A minibinder against a VOC family protein

We start with a 77-residue helical minibinder that lays its second and fourth helices against a VOC family protein from Pseudomonadota, covering some strands, a short helix and the neighbouring loops. Every structure and outcome here is computed, and none has been confirmed by experiment.

The target sequence: MPEPQAHFGAVIFAKDLQRLAQFYEQVIGLSRQQGAADHVLLAGPGFELVIHAIPARIAAGIVITTPPERRSETPIKLFFNVASLQAARETAQRLGGDIVADEQGWLIRGARVCDGLDPEGNVLQLRQHPA

The starting binder: HSSSSSEARELVEEFVDAIENGGDGYEILELLLRLANRSDQAEEIIELLEEEAEQTDDEDIKELLMEIIKIVRFMRV

A model of the two together, with the target as the first chain:
């Protein structure tokens, strides 16, 4: 049978390809698919995320601090559903990102929502729906 | 070729100028993203980047231009 195609997708360019891909794989719970040296393909239900390397010569001119500065000027904000905000937060901390505490979150249609940063400062939102 | 070929050529020229003259890294990244986000002009952009890669004496720049071509091609699929 042919595999279902994704209904949604995104490409994120990364200074550190494997570090950023590991964040989305482990914090969000996406499945790593076959990629190449210059990109990682991650998949979820109906969703495809490509992490693509910024060429090294260009990346050398980009500074990512620890912790990263928020890239607050991008007029796009991705959100992801996760099984547990707390588990995602703990994993994000280990992998160089940050998901805000529940007290800084809010509710959208019954889901608990928290903003966060990946290790390169890209803003994302996580949502935990009731079980 | 298309009626918007001057825009693609200007963008490629701006990108090449920035990498040759040591432009700010954030400026160069923005130009890369603008190239990557013009998939409807990808064939023209690739041809222009190939011309630049053939003309440069700088092997590091040639390698970079070939990498950019791969990105532009990747964004078409």
């Amino acid at each position: 049978m042919p595999e279902p195609q994704a209904h949604f997708g995104a490409v994120i360019f990364a200074k550190d390809l494997q570090r950023l891909a590991q964040f989305y794989e482990q914090v969000i719970g996406l499945s790593r698919q076959q990629g190449a040296a210059d990109h990682v393909l991650l998949a979820g239900p109906g969703f495809e995320l490509v992490i693509h390397a910024i060429p090294a010569r260009i990346a050398a001119g980009i500074v990512i601090t620890t912790p990263p500065e928020r890239r607050s000027e991008t007029p796009i904000k991705l959100f992801f559903n996760v099984a547990s905000l707390q588990a995602a937060r703990e994993t994000a901390q280990r992998l160089g990102g940050d998901i805000v505490a529940d007290e800084q979150g809010w509710l959208i249609r019954g889901a608990r929502v928290c903003d966060g940063l990946d290790p390169e400062g890209n803003v994302l939102q996580l949502r935990q729906h009731p079980a | 070729h298309s009626s918007s070929s001057s825009e693609a050529r200007e963008l490629v020229e701006e990108f090449v100028d920035a990498i040759e003259n040591g432009g700010d890294g954030y400026e160069i990244l923005e130009l890369l993203l603008r190239l990557a986000n013009r998939s409807d002009q990808a064939e023209e952009i690739i041809e222009l980047l190939e011309e630049e890669a053939e003309q440069t004496d700088d092997e590091d720049i040639k390698e970079l231009l070939m990498e950019i071509i791969k990105i532009v091609r990747f964004m078409r699929v």

On the binder's second helix, Y26 and L29 meet target I62, I28 and L32 meet target I58, and L33 meets target F13. On its fourth helix, D60 forms a salt bridge with target R57, L64 and E67 lie against target P55, and I71, F74 and M75 rest on the target's strands. All mutations are in the binder, and each mutant is built on and compared with the best design so far, which we call the template.

The binder with F74T is predicted to bind less avidly than the template. The phenylalanine lies against target H39, V50 and H52, whereas threonine keeps no steady contact. Binder K70 gains a salt bridge to target D38, but that apparently cannot replace the ring.

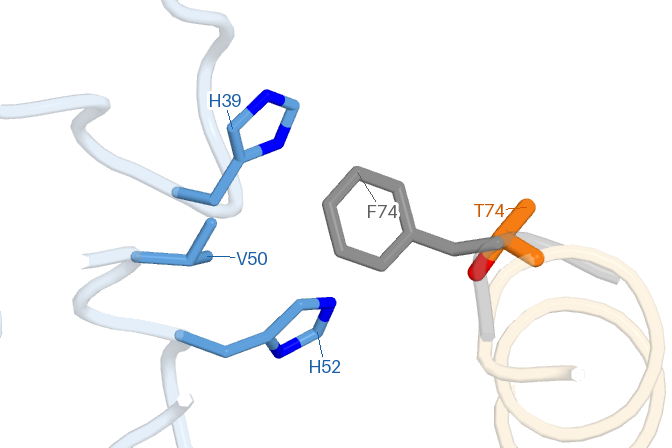
F74T beside target H39, V50 and H52, with the old side chain gray, the new one orange and the target's residues blue. Only one of the repeated predictions is pictured each time, with dashes for its possible hydrogen bonds; the text counts only contacts that most of the models share.

The D60I/E67M/F74Q mutant is expected to show far weaker binding than the template. It gives up the acid paired with target R57 and the ring at 74, and alters a contact with target P55. The model cannot place it reliably, so we cannot apportion the loss.

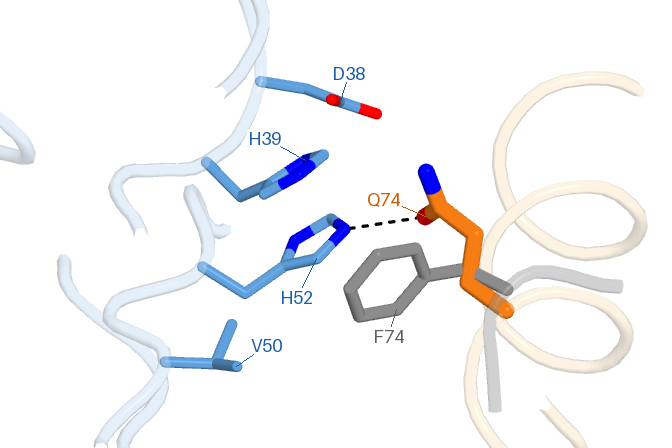
F74Q with target D38, H39, V50 and H52.

In terms of predicted binding, Y26R/L32M/M75L is neither a gain nor a loss. Tyrosine 26 rests on target I62 and hydrogen bonds to the backbone of target V63, while arginine only grazes that stretch. M32 reaches target F13 and P55 in addition to I58, and L75 keeps target V11. The changes may offset one another, or each may matter little.

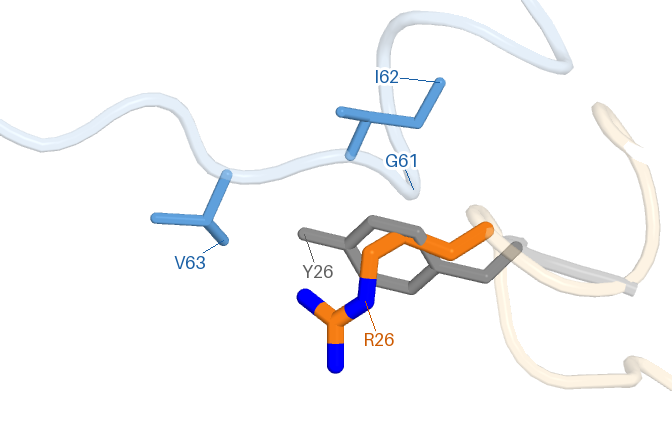
Y26R with target G61, I62 and V63.

Our model suggests that Y26M leaves recognition of the target about the same. Methionine still covers target I62 but loses the hydrogen bond to V63, while the fourth helix adds contacts with target R57 and F13. That bond seems dispensable, and we keep the template.

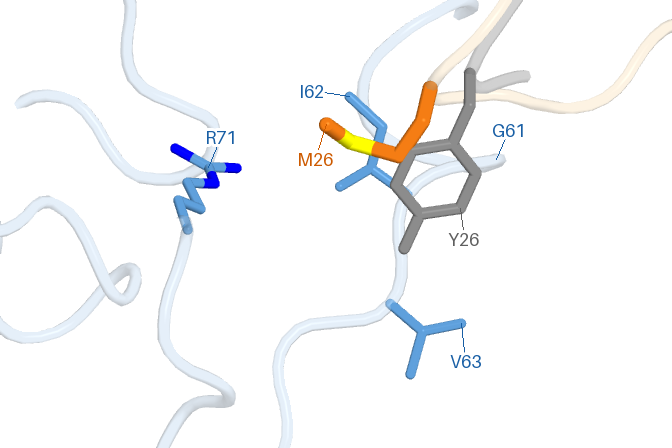
Y26M with target G61, I62, V63 and R71.

Carrying G25L/Y26I/M75I, the design is predicted to be a much weaker binder, with no dependable placement on the target. Glycine 25 sits just off target I58, G61 and I62, so leucine may crowd that spot. The two branched isoleucines could also be responsible.

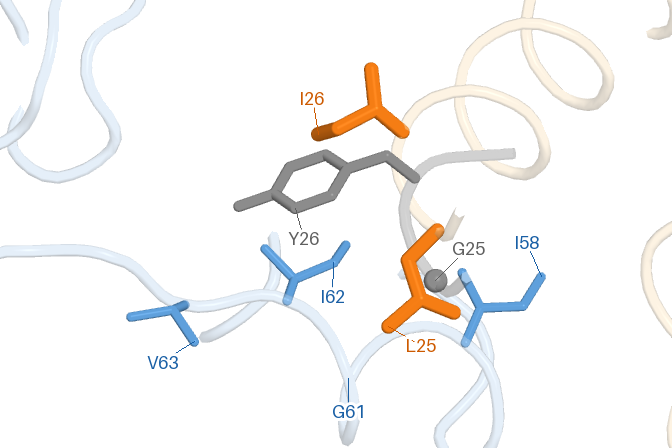
G25L/Y26I with target I58, G61, I62 and V63.

The binder with F74N should, by prediction, bind less avidly than the template. The small polar amide lets go of target H39, V50 and H52, and neighbouring M75 loses target V11. The salt bridge from K70 to target D38 appears again, and again seems insufficient.

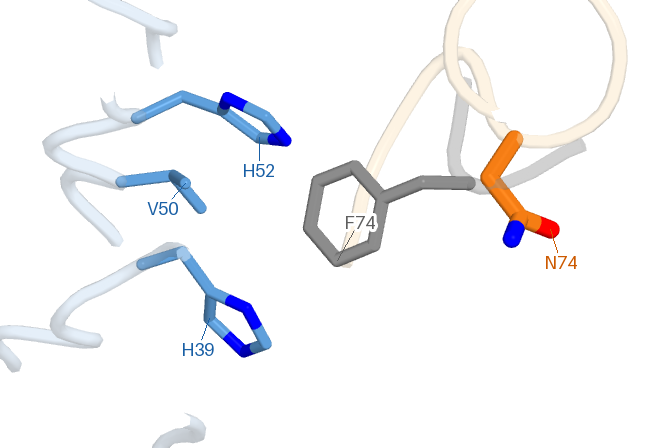
F74N with target H39, V50 and H52.

The L29N mutant is expected to show weaker binding than the template. Leucine spans target I54 and I62, while asparagine reaches only I62. A polar amide is probably a poor partner for two isoleucines, since it sheds water without finding a hydrogen bond in return.

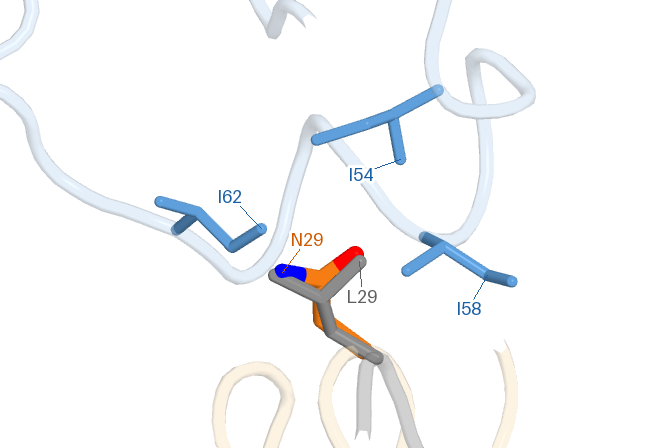
L29N with target I54, I58 and I62.

In terms of predicted binding, Y26W/I28Y/E67Y is a large step backward. Larger aromatic groups replace the residues meeting target I62, I58 and P55. They may be too bulky together, but without a trustworthy arrangement of the complex we cannot single one out.

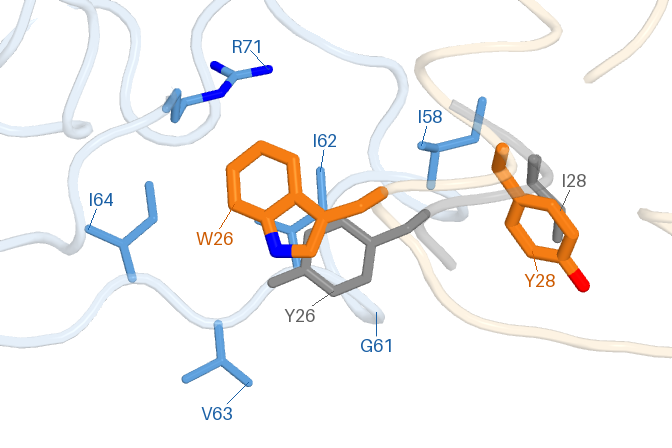
Y26W/I28Y with target I58, G61, I62, V63, I64 and R71.

Our model suggests that G25D/L33F/E63W hinders recognition of the target. D25 now touches target G61, F33 keeps leucine's contact with target F13, and position 63 has no steady partner before or after. These contacts do not explain the loss, though a charge beside a nonpolar patch could be costly.

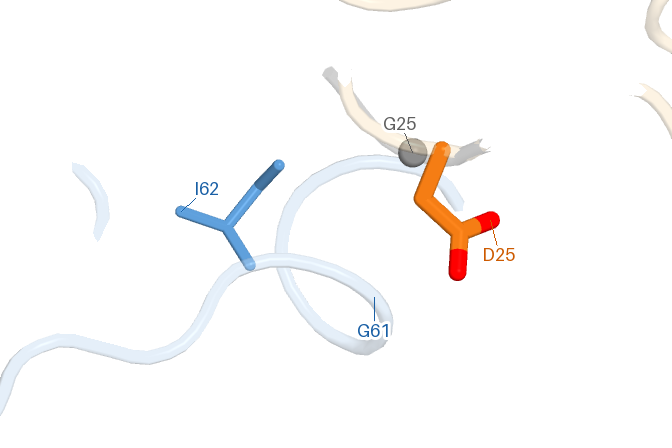
G25D with target G61 and I62.

Carrying G25A/L29F/L48V, the design is predicted to be a stronger binder, and it becomes the template. Alanine settles on target G61, which glycine only brushed. F29 retains target I54 and I62 and adds F13, while position 48 stays clear of the target. Fuller nonpolar packing is a plausible reason, although no mutation is isolated here.

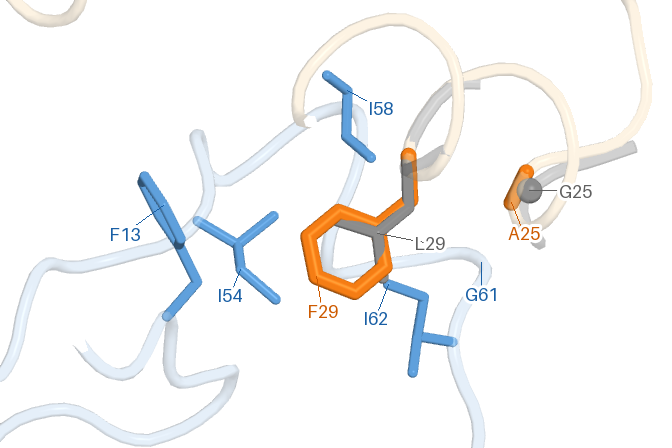
G25A/L29F with target F13, I54, I58, G61 and I62.

The binder with M75L is expected to bind about as avidly as the template. Both side chains rest on target V11, which suggests that either medium-sized nonpolar group will do. Methionine stays.

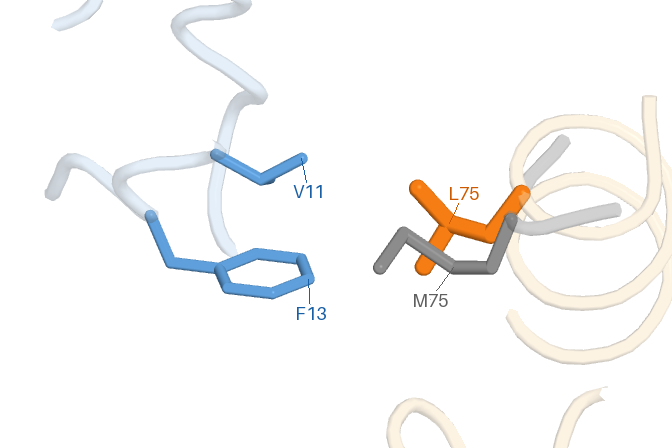
M75L with target V11 and F13.

The F74S mutant is predicted to show far weaker binding than the template. Serine loses the ring's contacts with target H39, V50 and H52, even as M75 picks up target F13. Like threonine and asparagine, it is probably too small and polar to cover this surface.

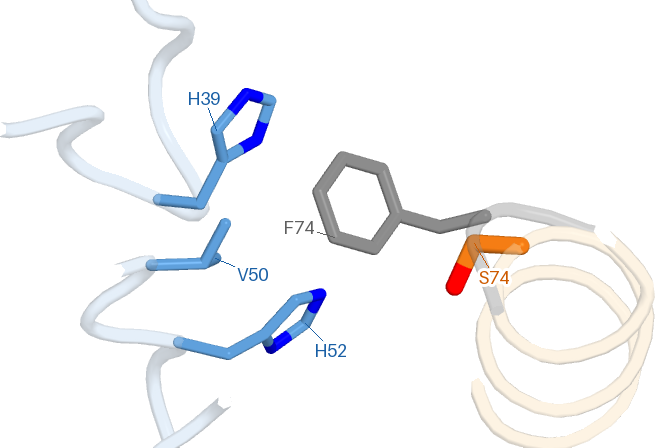
F74S with target H39, V50 and H52.

In terms of predicted binding, A25L/Y26I/F74N is a major step backward, and the model finds no convincing way to seat it. F74N was already unfavourable alone. Leucine 25 and isoleucine 26, where the template meets target G61 and I62, also appeared together in an earlier large loss, so they may add to the damage.

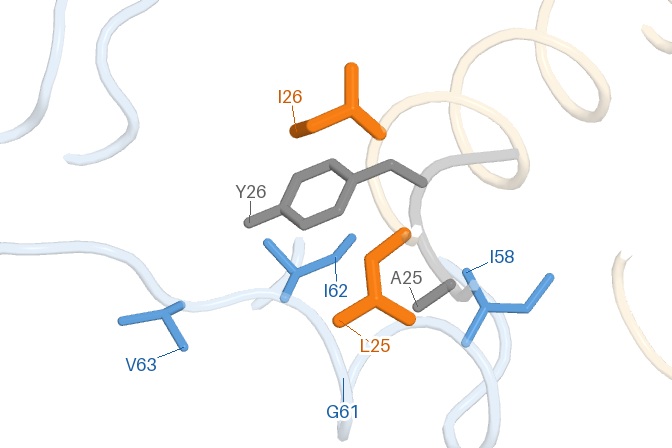
A25L/Y26I with target I58, G61, I62 and V63.

Our model suggests that L33A/I61N/M75L has little effect on recognition, so the template stands. Alanine 33 no longer reaches target F13, while N61 hydrogen bonds to target R57, which isoleucine only skimmed. L75 still meets target V11. A loss and a gain may be cancelling.

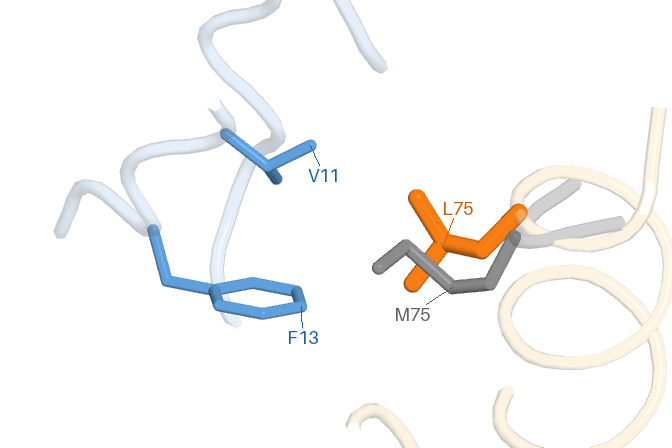
M75L with target V11 and F13.

Carrying A36R/I61V/I71W, the design is predicted to be a far weaker binder. In the template, A36 touches target F13, and I71 fits against target F13, H52 and P55. Arginine and tryptophan may overfill that shared space, but the mutant's position is too uncertain to tell, or to judge the valine.

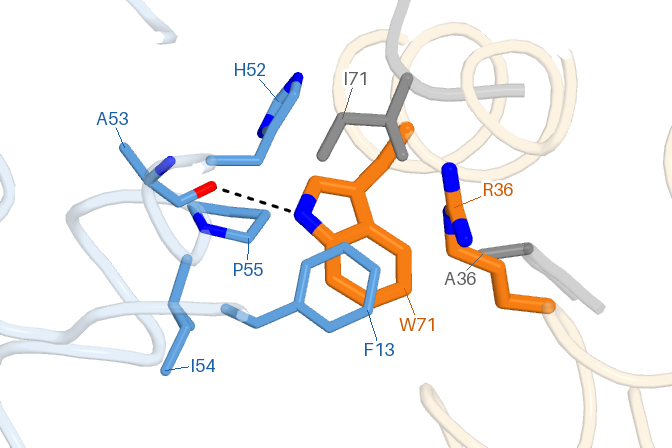
A36R/I71W with target F13, H52, A53, I54 and P55.

The binder with I71T is expected to bind less avidly than the template. Threonine keeps target F13 and H52 but loses P55, and binder F15 loses target I58. Although M75 gains contacts nearby, the site seems to prefer isoleucine's longer, wholly nonpolar side chain.

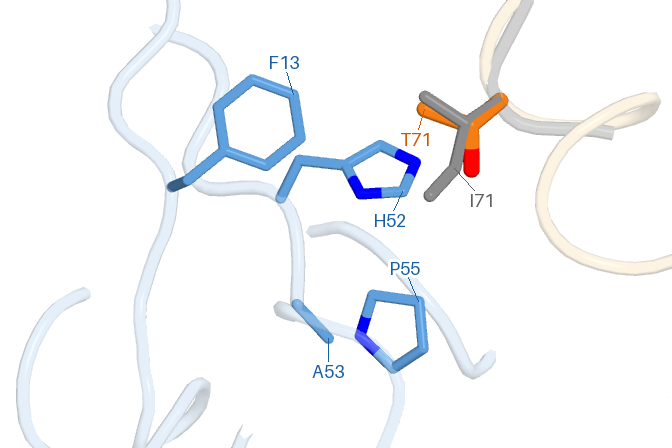
I71T with target F13, H52, A53 and P55.

The I61N mutant is predicted to show stronger binding, and it becomes the template. Asparagine turns a glancing contact with target R57 into a hydrogen bond, plausibly because its amide oxygen suits an arginine donor. Binder D60 gains a backbone hydrogen bond to that arginine and L64 packs against it, while F15 leaves target I58. Since M75L was neutral alone, L33A probably masked this benefit in the earlier triple mutant.

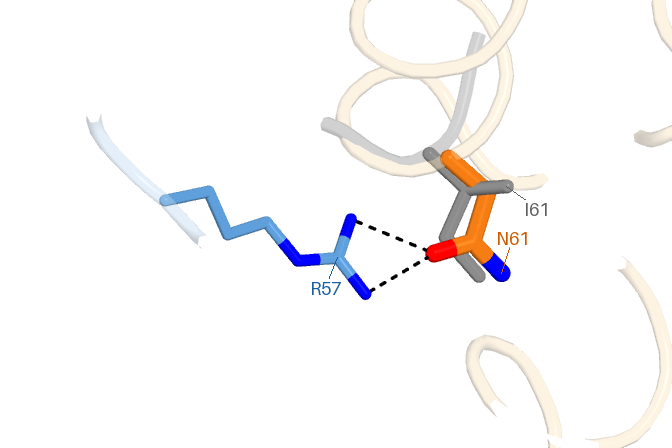
I61N with target R57.

In terms of predicted binding, A25E/A36E/E67Q is a large step backward. E25 touches target I58 as well as G61, E36 grazes target F13 as alanine did, and Q67 largely withdraws from target P55. The contacts change too little to explain so large a loss, though two new acids beside nonpolar residues may be to blame.

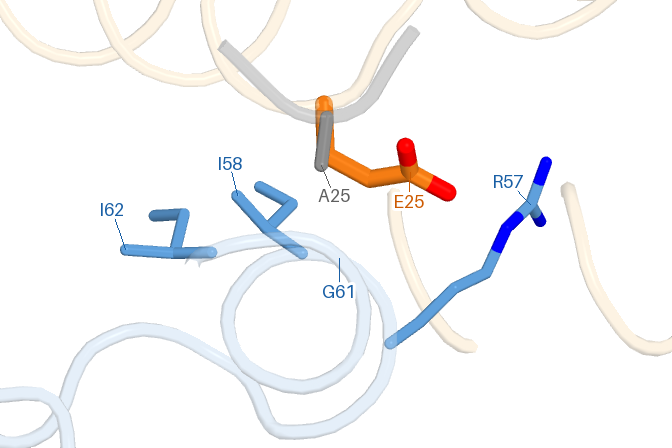
A25E with target R57, I58, G61 and I62.

Our model suggests that V12A/I28Q/D57G enhances recognition of the target, and we carry it forward. Q28 lies on target I58 as isoleucine did, and binder positions 12 and 57 have no steady target contact before or after. Elsewhere, A25 gains target I58, A36 closes on target F13 and K70 pairs with target D38, while L32 loses target P55. The binder may be settling differently, but we cannot credit any one mutation.

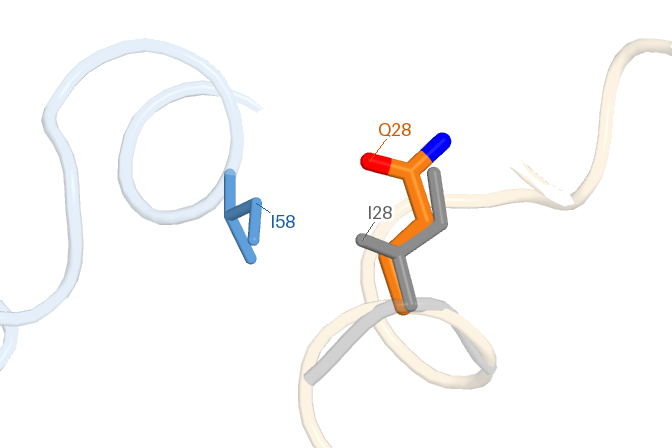
I28Q with target I58.

This template is the best design overall, and it differs from the start by V12A/G25A/I28Q/L29F/L48V/D57G/I61N. It is predicted to bind far better than the starting design, with a confidently modelled interface.

The final binder: HSSSSSEARELAEEFVDAIENGGDAYEQFELLLRLANRSDQAEEIIEVLEEEAEQTGDEDNKELLMEIIKIVRFMRV

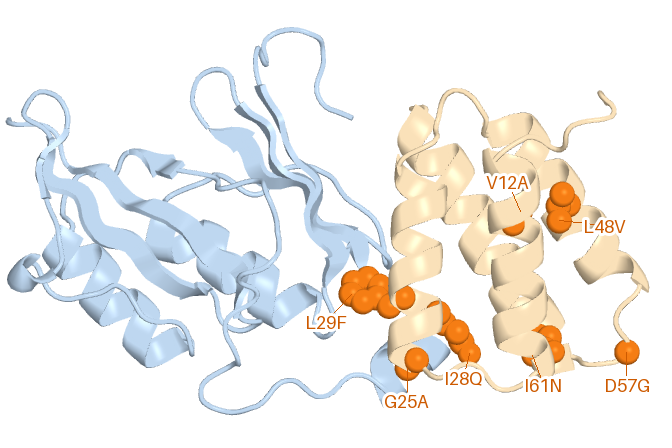
The whole final complex, with the target pale blue, the binder pale orange and the side chains that differ from the start as orange spheres.

So what does this target want from a binder? The predictions favor broad nonpolar cover of its strands, with phenylalanine at binder position 74 over target H39, V50 and H52, and isoleucine at 71 against target F13, H52 and P55. Position 29 needs a hydrophobic side chain spanning target I54 and I62, and the best design's phenylalanine also reaches F13. At 61, the predictions favor asparagine hydrogen bonding to target R57, flanked by binder D60 and L64.

More tentatively, they favor a small residue such as alanine at 25 and keeping leucine at 33 on target F13. There is some freedom at 26, which accepts tyrosine or methionine, and at 75, which accepts methionine or leucine. The clearest things to avoid are small polar residues at 29, 71 and 74. Bulky or charged residues at 25 and 36 also look unfavourable, though we have seen them only in combination with other mutations.